Reading a nanobody interface, one change at a time

The target is a DUF4286 family protein from Pseudomonas: MARSRYLVFSNPVPGREAEFDAWYDRRHLKDVLATPGFVAAQRFRSAAGEGPDGTRYLAMYEVVGRDPVAALKRLRAKVDSAALLISPALDLGSVSASLWLPASEP

The starting binder is a nanobody: QVQLVESGGGLVQPRGSLRLSCAASGFTFSDYFMSWYRQAPGKEREMVSTILSDGRVINYSDSVKGRFTISRDNAKNTVYLHMNSLKPEDTAVYYCNANNWLSNPWGQGTQVTVSS

Predicted complex (target, then binder):
């Protein structure tokens, strides 16, 4: 069963990297994964600071189901609630997010 | 068509005050986090403050804390930055930004110049 990927590139606010990592690892990934359709997550750092617009961090989520766009809409609906806490250590202007659908079978 | 238009910038004396406005159109304003950013000559763009869709403020940069206040009026589709006790270091182009985890539009910026 091929899974879609939701990719979120971002940076922390300069000087708040530890707070950013702690929030992402201890809270944010779990909040996203509580959304129906999101089944796995892994965080990455850019090897050479070469993410979109120079972003250094990536969160990659695996999305299952017949309608991954609907799953993303469910996640977005949580942004206006306490169910998806946003850290002050996140530089929101750095965020580049996109949904990727399977183009081939594994 | 998505637009963010900043206004209210200008020349001001040190210790003076200004209010910046950012008028939004072409999207559901109440679904977006709103932020102010600034870029001084020769420096990278930096976050100033971010306000959630429900009006909760999540941060101020240390350099502006206690002097600047972000607010929003969802009925007018506008975010504000009230700047008090201005310093020459606050001289920059100020940008409005919106974010809903899919779309991240930016305004064109408004110049603020603090001169002695």
């Amino acid at each position: 069963m091929a899974r879609s990927r939701y990719l979120v590139f971002s940076n922390p606010v300069p000087g708040r990297e530890a707070e950013f990592d702690a929030w992402y690892d201890r809270r944010h990934l779990k909040d996203v994964l509580a959304t129906p359709g999101f089944v796995a997550a892994q965080r990455f750092r850019s090897a050479a600071g070469e993410g979109p617009d120079g972003t250094r961090y990536l969160a990659m989520y695996e999305v299952v189901g017949r309608d991954p766009v609907a799953a993303l809409k469910r996640l977005r609906a949580k942004v206006d609630s306490a169910a998806l806490l946003i850290s002050p250590a996140l530089d929101l202007g750095s965020v580049s997010a996109s949904l990727w659908l399977p183009a081939s079978e594994p | 068509q998505v637009q963010l238009v900043e206004s209210g910038g200008g020349l001001v004396q040190p210790r003076g005050s200004l209010r910046l406005s950012c008028a939004a159109s072409g999207f559901t304003f109440s679904d977006y986090f709103m932020s102010w950013y600034r870029q001084a000559p020769g420096k990278e763009r930096e976050m100033v403050s971010t306000i959630l869709s429900d009006g909760r403020v999540i941060n101020y940069s240390d350099s502006v804390k206690g002097r600047f206040t972000i607010s929003r009026d969802n009925a007018k589709n506008t975010v504000y930055l009230h700047m008090n006790s201005l310093k020459p270091e606050d001289t920059a182009v100020y940008y409005c930004n919106a974010n809903n985890w899919l779309s991240n539009p930016w305004g064109q910026g408004t110049q603020v110049t603090v001169s002695s």

The site combines target helix residues, including R76 and L92, strand residues such as Y6, and loops carrying V79, D80, I86, P88 and V95. Numbering runs sequentially along each chain rather than by an antibody scheme. Every structure and every effect on binding here comes from calculation, not experiment. Each trial is compared with the baseline, the best design so far. Changed residues always belong to the binder.

In the binder's CDR3, N100 grazes target R76, while N104 hydrogen-bonds to the backbone of target G93 and V95. What does N100→W/N104→V do?

Prediction: The modelled interface deteriorates sharply, and no reliable pose emerges. Valine cannot make side-chain hydrogen bonds and tryptophan adds bulk, so either could be responsible.

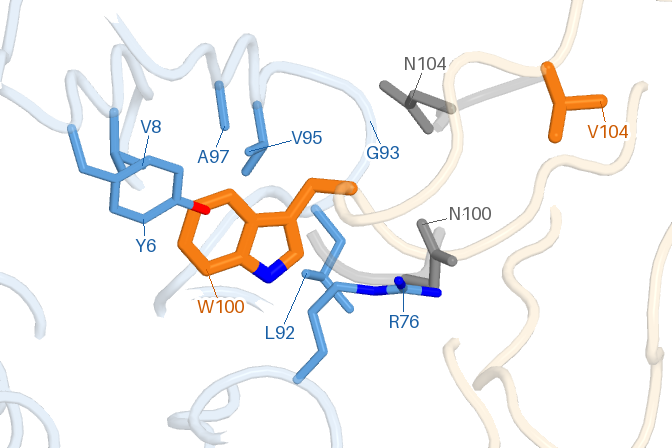
N100→W/N104→V overlaid on the baseline pose near target R76, G93 and V95, with old side chains gray, new ones orange and target residues blue. In every panel, a dashed line is a polar contact in that particular model; only those that persist from model to model count as bonds in the text.

S53, in CDR2, hydrogen-bonds to target D80. How does S53→I fare?

Prediction: It scores level with the baseline and is not kept. Isoleucine rests against D80, suggesting that simple contact can replace this hydrogen bond.

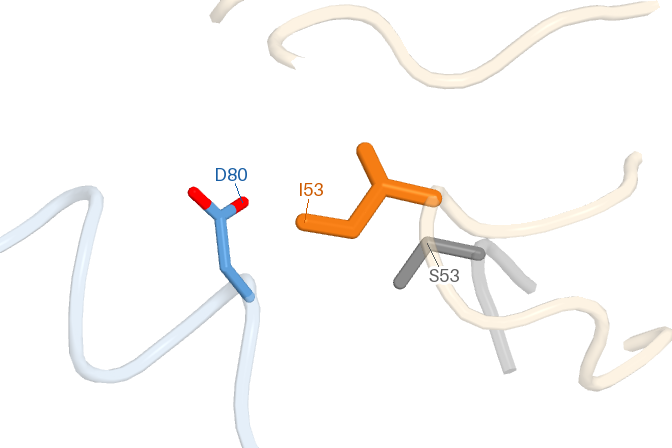
S53→I beside target D80.

In CDR1, S30 has no lasting target contact, and D31 sits near the like charge of target D80. What about S30→D/D31→E?

Prediction: The calculation shows no real preference, so the baseline stays. D30 remains out of contact and E31 only brushes target R76, so both seem peripheral.

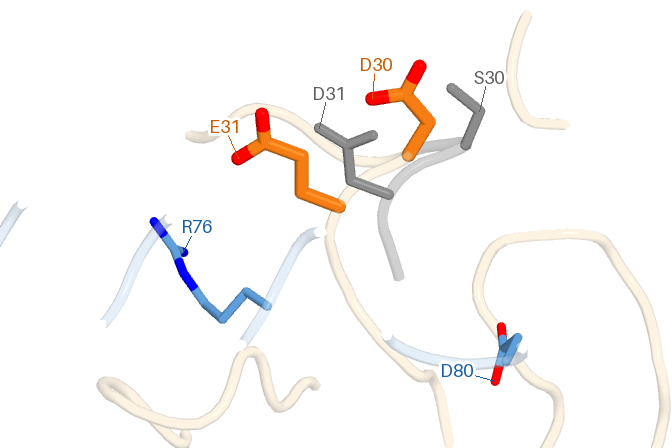
S30→D/D31→E near target R76 and D80.

I58, in CDR2, lightly touches target I86, S87 and P88. Does I58→L, a swap between isomers, matter?

Prediction: The modelled interface improves, and L58 enters the baseline. Leucine settles against all three residues. Its branch lies farther from the backbone, which probably suits the contour of this largely nonpolar loop.

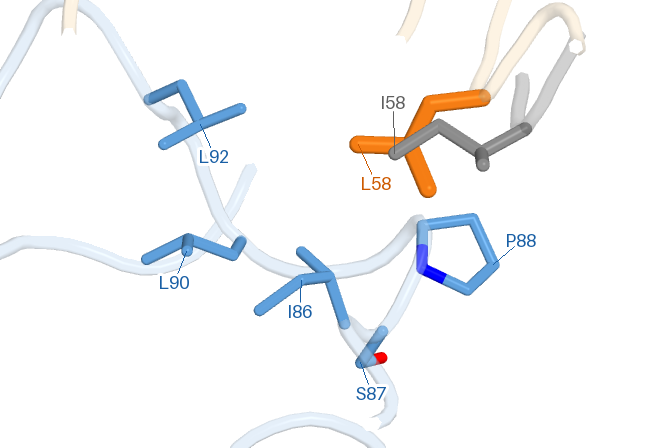
I58→L against target I86, S87 and P88.

N100 skims target R76. Its neighbor W101 contacts target V79, I86 and V95 and makes a backbone hydrogen bond to target Y6. What follows from N100→D/W101→F?

Prediction: This is a better predicted binder, and both changes are carried forward. D100 forms a salt bridge and a backbone hydrogen bond with R76. F101 keeps the Y6 bond and nestles among target V79, L90, L92 and V95. Charge pairing and a snugger ring are both plausible causes, but this trial cannot separate them.

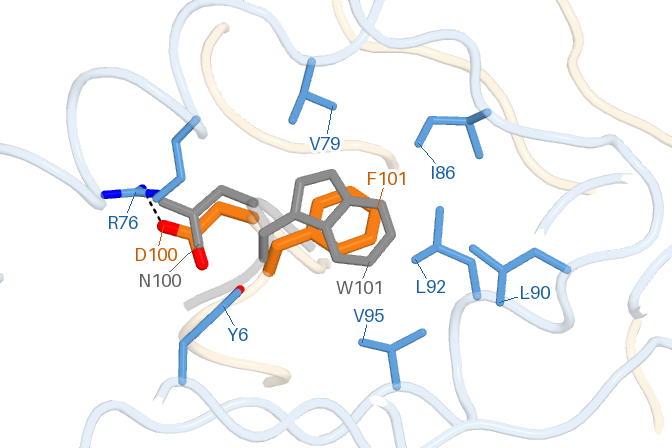
N100→D/W101→F among target Y6, R76, V79, L90, L92 and V95.

D54, in CDR2, lies close to target D80, negative beside negative. What happens with D54→N?

Prediction: The design scores about the same and is set aside. N54 hydrogen-bonds to D80, but binder F33, S53 and R56 lose their contacts with it, perhaps cancelling any gain.

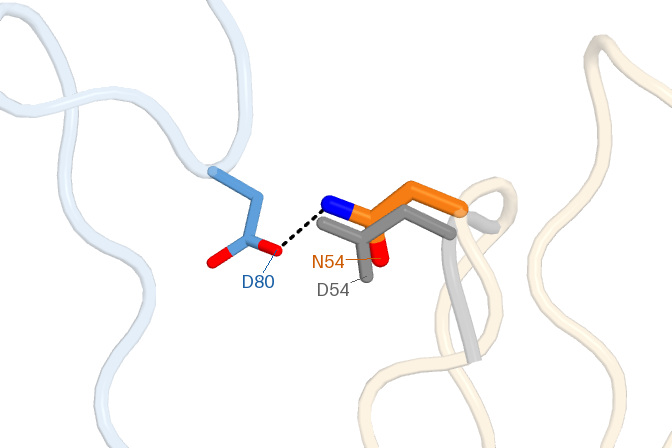
D54→N beside target D80.

S53 still offers its hydrogen bond to target D80. How does S53→P compare?

Prediction: It scores above the baseline and is adopted. Proline leans on D80, while binder N99 gains contact with target V95 and binder L102 with target R76. Since isoleucine also touched D80 without benefit, the advantage may come from proline's ring restraining the loop.

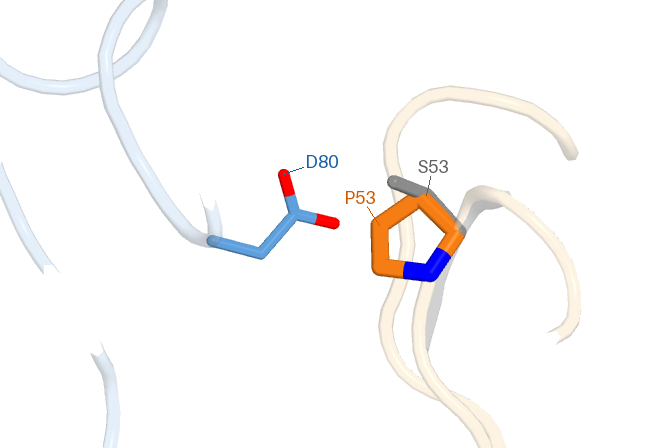
S53→P beside target D80.

F33, in CDR1, covers target V79, I86 and L92, and L58 lies along target I86, S87 and P88. What is the effect of F33→I/L58→P?

Prediction: The calculation strongly disfavors the pair. I33 keeps V79 and L92 but misses I86, and P58 merely grazes P88. Both smaller side chains withdraw from I86, which may leave the hydrophobic patch poorly covered.

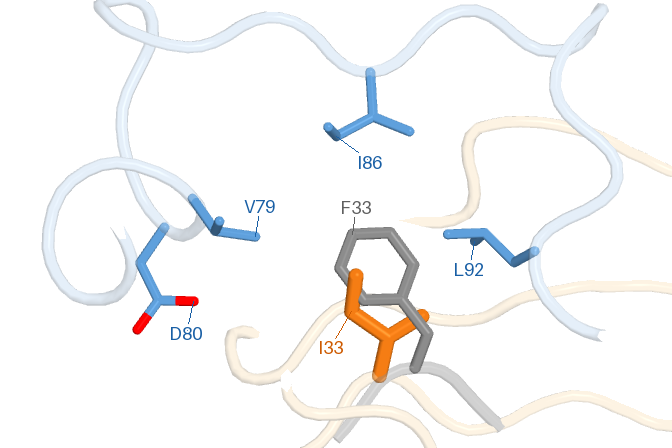
F33→I near target V79, I86 and L92.

With F33 on that same patch and CDR2's L52 against target D80, what does F33→P/L52→N bring?

Prediction: The result is a much poorer predicted binder, with no dependable pose. Both changes remove nonpolar surface, and proline may distort the backbone, but their shares are unknown.

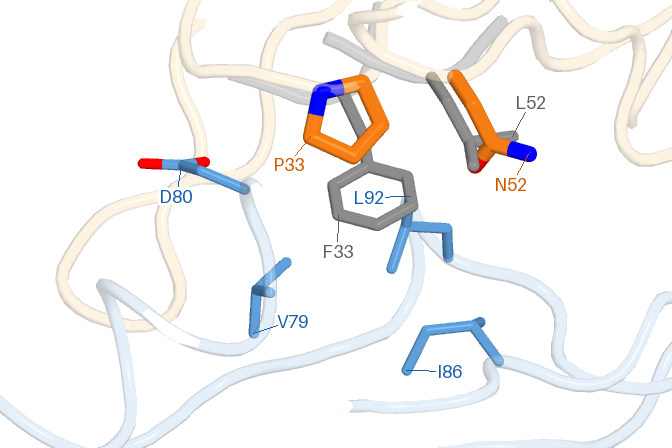
F33→P/L52→N near target V79, D80, I86 and L92.

T50, in CDR2, touches target L92. Valine has nearly the same shape, so what does T50→V do?

Prediction: It scores far below the baseline. V50 still touches L92, yet binder M47 loses target V13 and binder N99 packs less against target V95. The threonine hydroxyl may help organize the binder, though the contacts do not establish why.

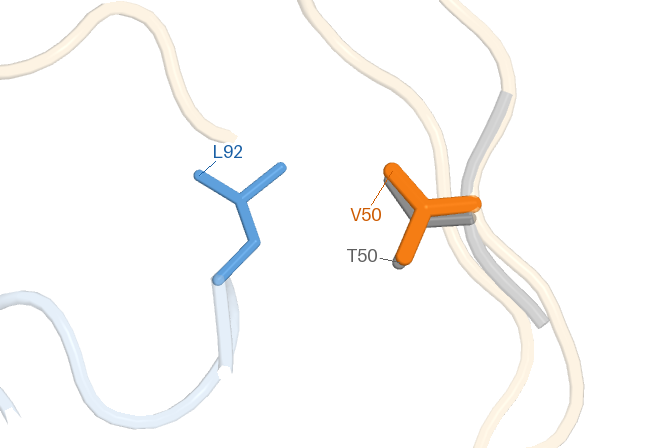
T50→V beside target L92.

In CDR3, N99 lies against target L92 and V95 and hydrogen-bonds to their backbone. F101 sits among target V79, L90, L92 and V95. What comes of N99→M/F101→N?

Prediction: The modelled interface deteriorates badly, and the binder cannot be placed with confidence. The pair likely mismatches both spots, putting a nonpolar chain against backbone polar groups and an amide among hydrophobic side chains.

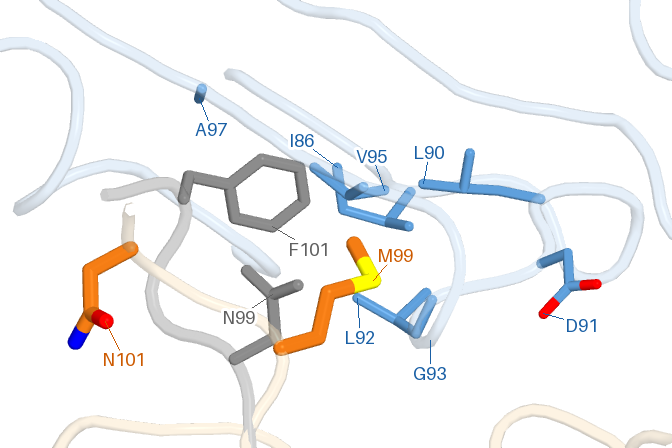
N99→M/F101→N overlaid on the baseline pose near target L90, L92 and V95.

N59, in CDR2, touches target P88 and hydrogen-bonds to its backbone. How is N59→W received?

Prediction: It is heavily disfavored by the calculation. W59 contacts target S87 and P88 without the hydrogen bond, and binder F33, M47 and T50 lose target I86, V13 and L92, respectively. The bulky ring may be levering the surfaces apart.

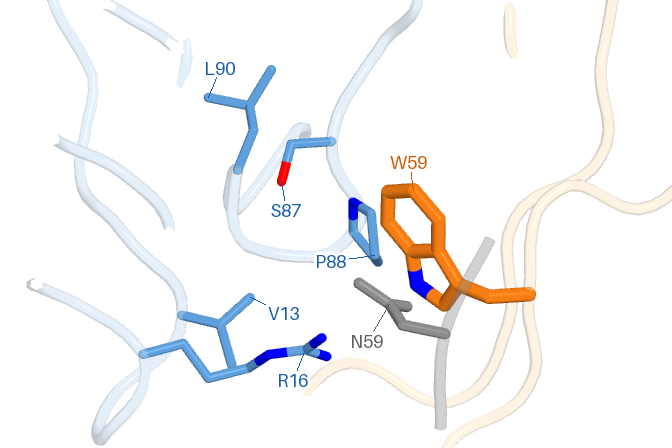
N59→W near target S87 and P88.

L58 rests along target I86, S87 and P88. What happens with L58→Y?

Prediction: The variant falls well below the baseline. Tyrosine hydrogen-bonds to the backbone of I86 and S87 and reaches target L92. However, binder F33 loses I86, M47 loses target V13 and P53 loses target D80. New bonds at one position apparently cannot repay a disturbed fit around it.

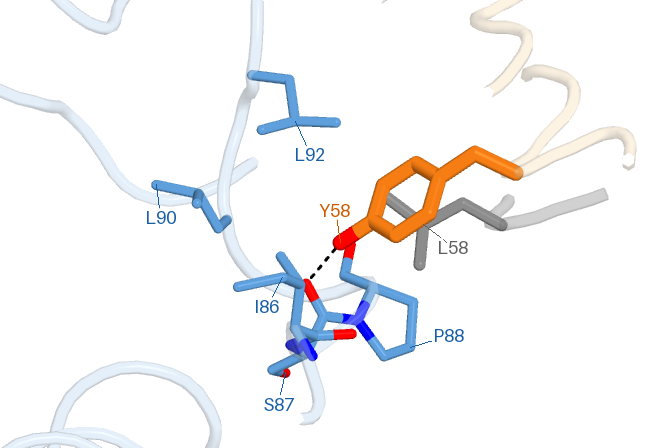
L58→Y among target I86, S87, P88 and L92.

N104 hydrogen-bonds to the backbone of target G93 and V95. What does N104→W do?

Prediction: Modelled binding is much poorer. W104 lies against target S96 and A97 instead, the hydrogen bonds disappear, and binder F101 loses target L90. As the earlier pair containing V104 also suggests, this position seems to need its small amide.

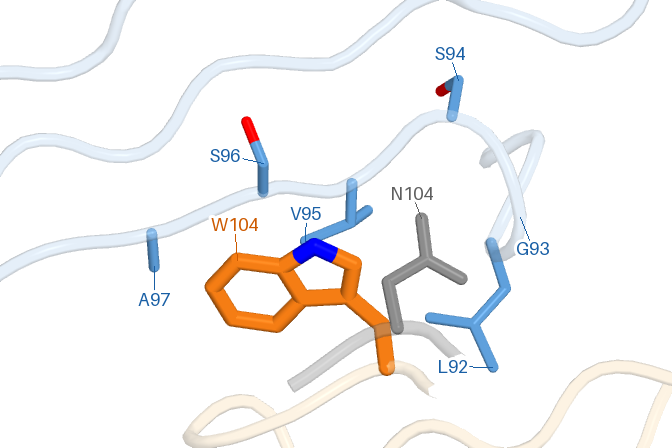
N104→W near target G93, V95, S96 and A97.

D54 still faces the like charge of target D80. What about reversing it with D54→K?

Prediction: The modelled interface is essentially unaffected, and D54 stays. Lysine finds no stable partner on the target. With acid, amide and amine performing alike, charge here appears to matter little.

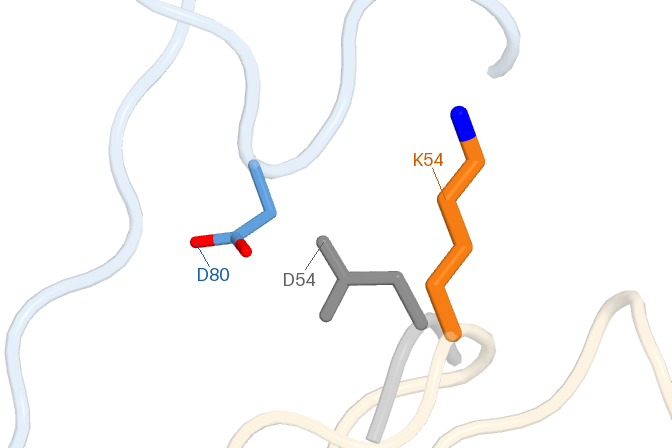
D54→K near target D80.

F101 contacts target V79, L90, L92 and V95, and its backbone bonds to target Y6. How does F101→V fare?

Prediction: It scores far below the baseline. Valine keeps the Y6 bond but leaves the hydrophobic cluster and touches target R76. A new salt bridge from binder D31 to R76 does not compensate. Valine is probably too short to fill the ring's space.

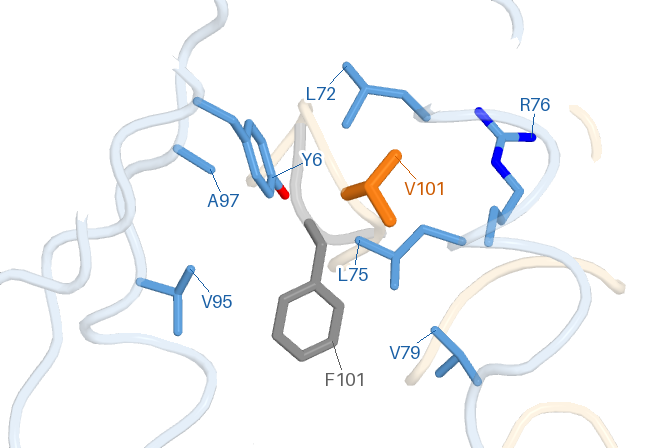
F101→V near target Y6, R76, V79 and V95.

F33 spans target V79, I86 and L92, and L58 meets target I86, S87 and P88. What results from F33→M/L58→K?

Prediction: The calculation disfavors this by a wide margin. M33 misses I86, K58 holds no lasting contact, and binder N59 loses its hydrogen bond to P88. Uncovering I86 is again a plausible cost, though neither change can be singled out.

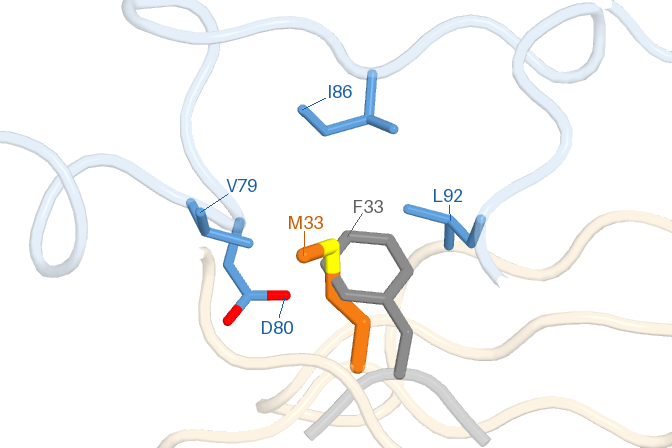
F33→M near target V79, I86 and L92.

L58 lines the target's I86–P88 loop, and D100 forms a salt bridge with target R76. What happens when L58→I/D100→N restores their starting residues?

Prediction: The modelled interface deteriorates greatly. I58 contacts only P88, and N100 keeps the backbone hydrogen bond to R76 but loses the salt bridge. This agrees with the earlier preference for leucine and is consistent with a role for the charge, without isolating it.

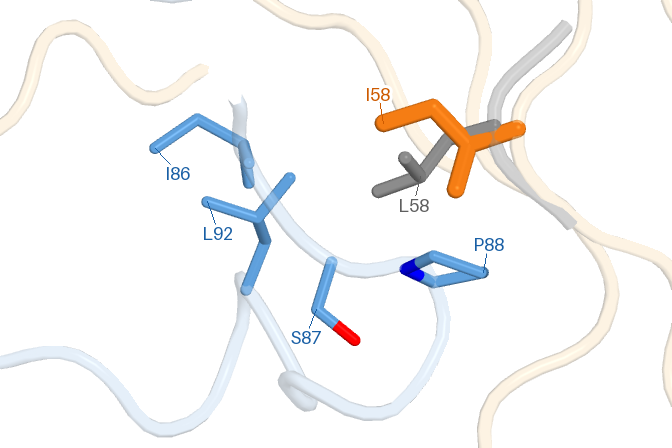
L58→I near target I86, S87 and P88.

The best design overall carries S53→P/I58→L/N100→D/W101→F. It is a far better predicted binder than the start, with a confidently modelled interface: QVQLVESGGGLVQPRGSLRLSCAASGFTFSDYFMSWYRQAPGKEREMVSTILPDGRVLNYSDSVKGRFTISRDNAKNTVYLHMNSLKPEDTAVYYCNANDFLSNPWGQGTQVTVSS

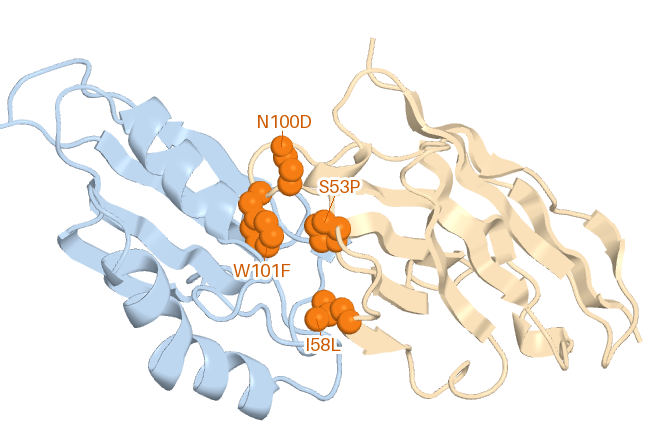
The final complex, with the target pale blue, the binder pale orange and side chains that differ from the start as orange spheres.

What does this target want from a binder? The predictions favor well-fitted cover for its hydrophobic patch of V79, I86, L90, L92 and V95: phenylalanine at binder positions 33 and 101, and leucine at 58. Around it, they favor asparagines at binder 59, 99 and 104, hydrogen-bonding to the target backbone. Threonine is preferred to valine at 50, proline does best at 53, and aspartate at 100 pairs with target R76. The evidence for 33, 99 and 100 comes only from combined changes.

The calculations argue against large aromatics at binder 58, 59 and 104 and against shrinking the ring at 101, and they offer no reward for the charge changes tried at 30 and 54. Above all, they disfavor gaining a local contact at the expense of the surrounding fit.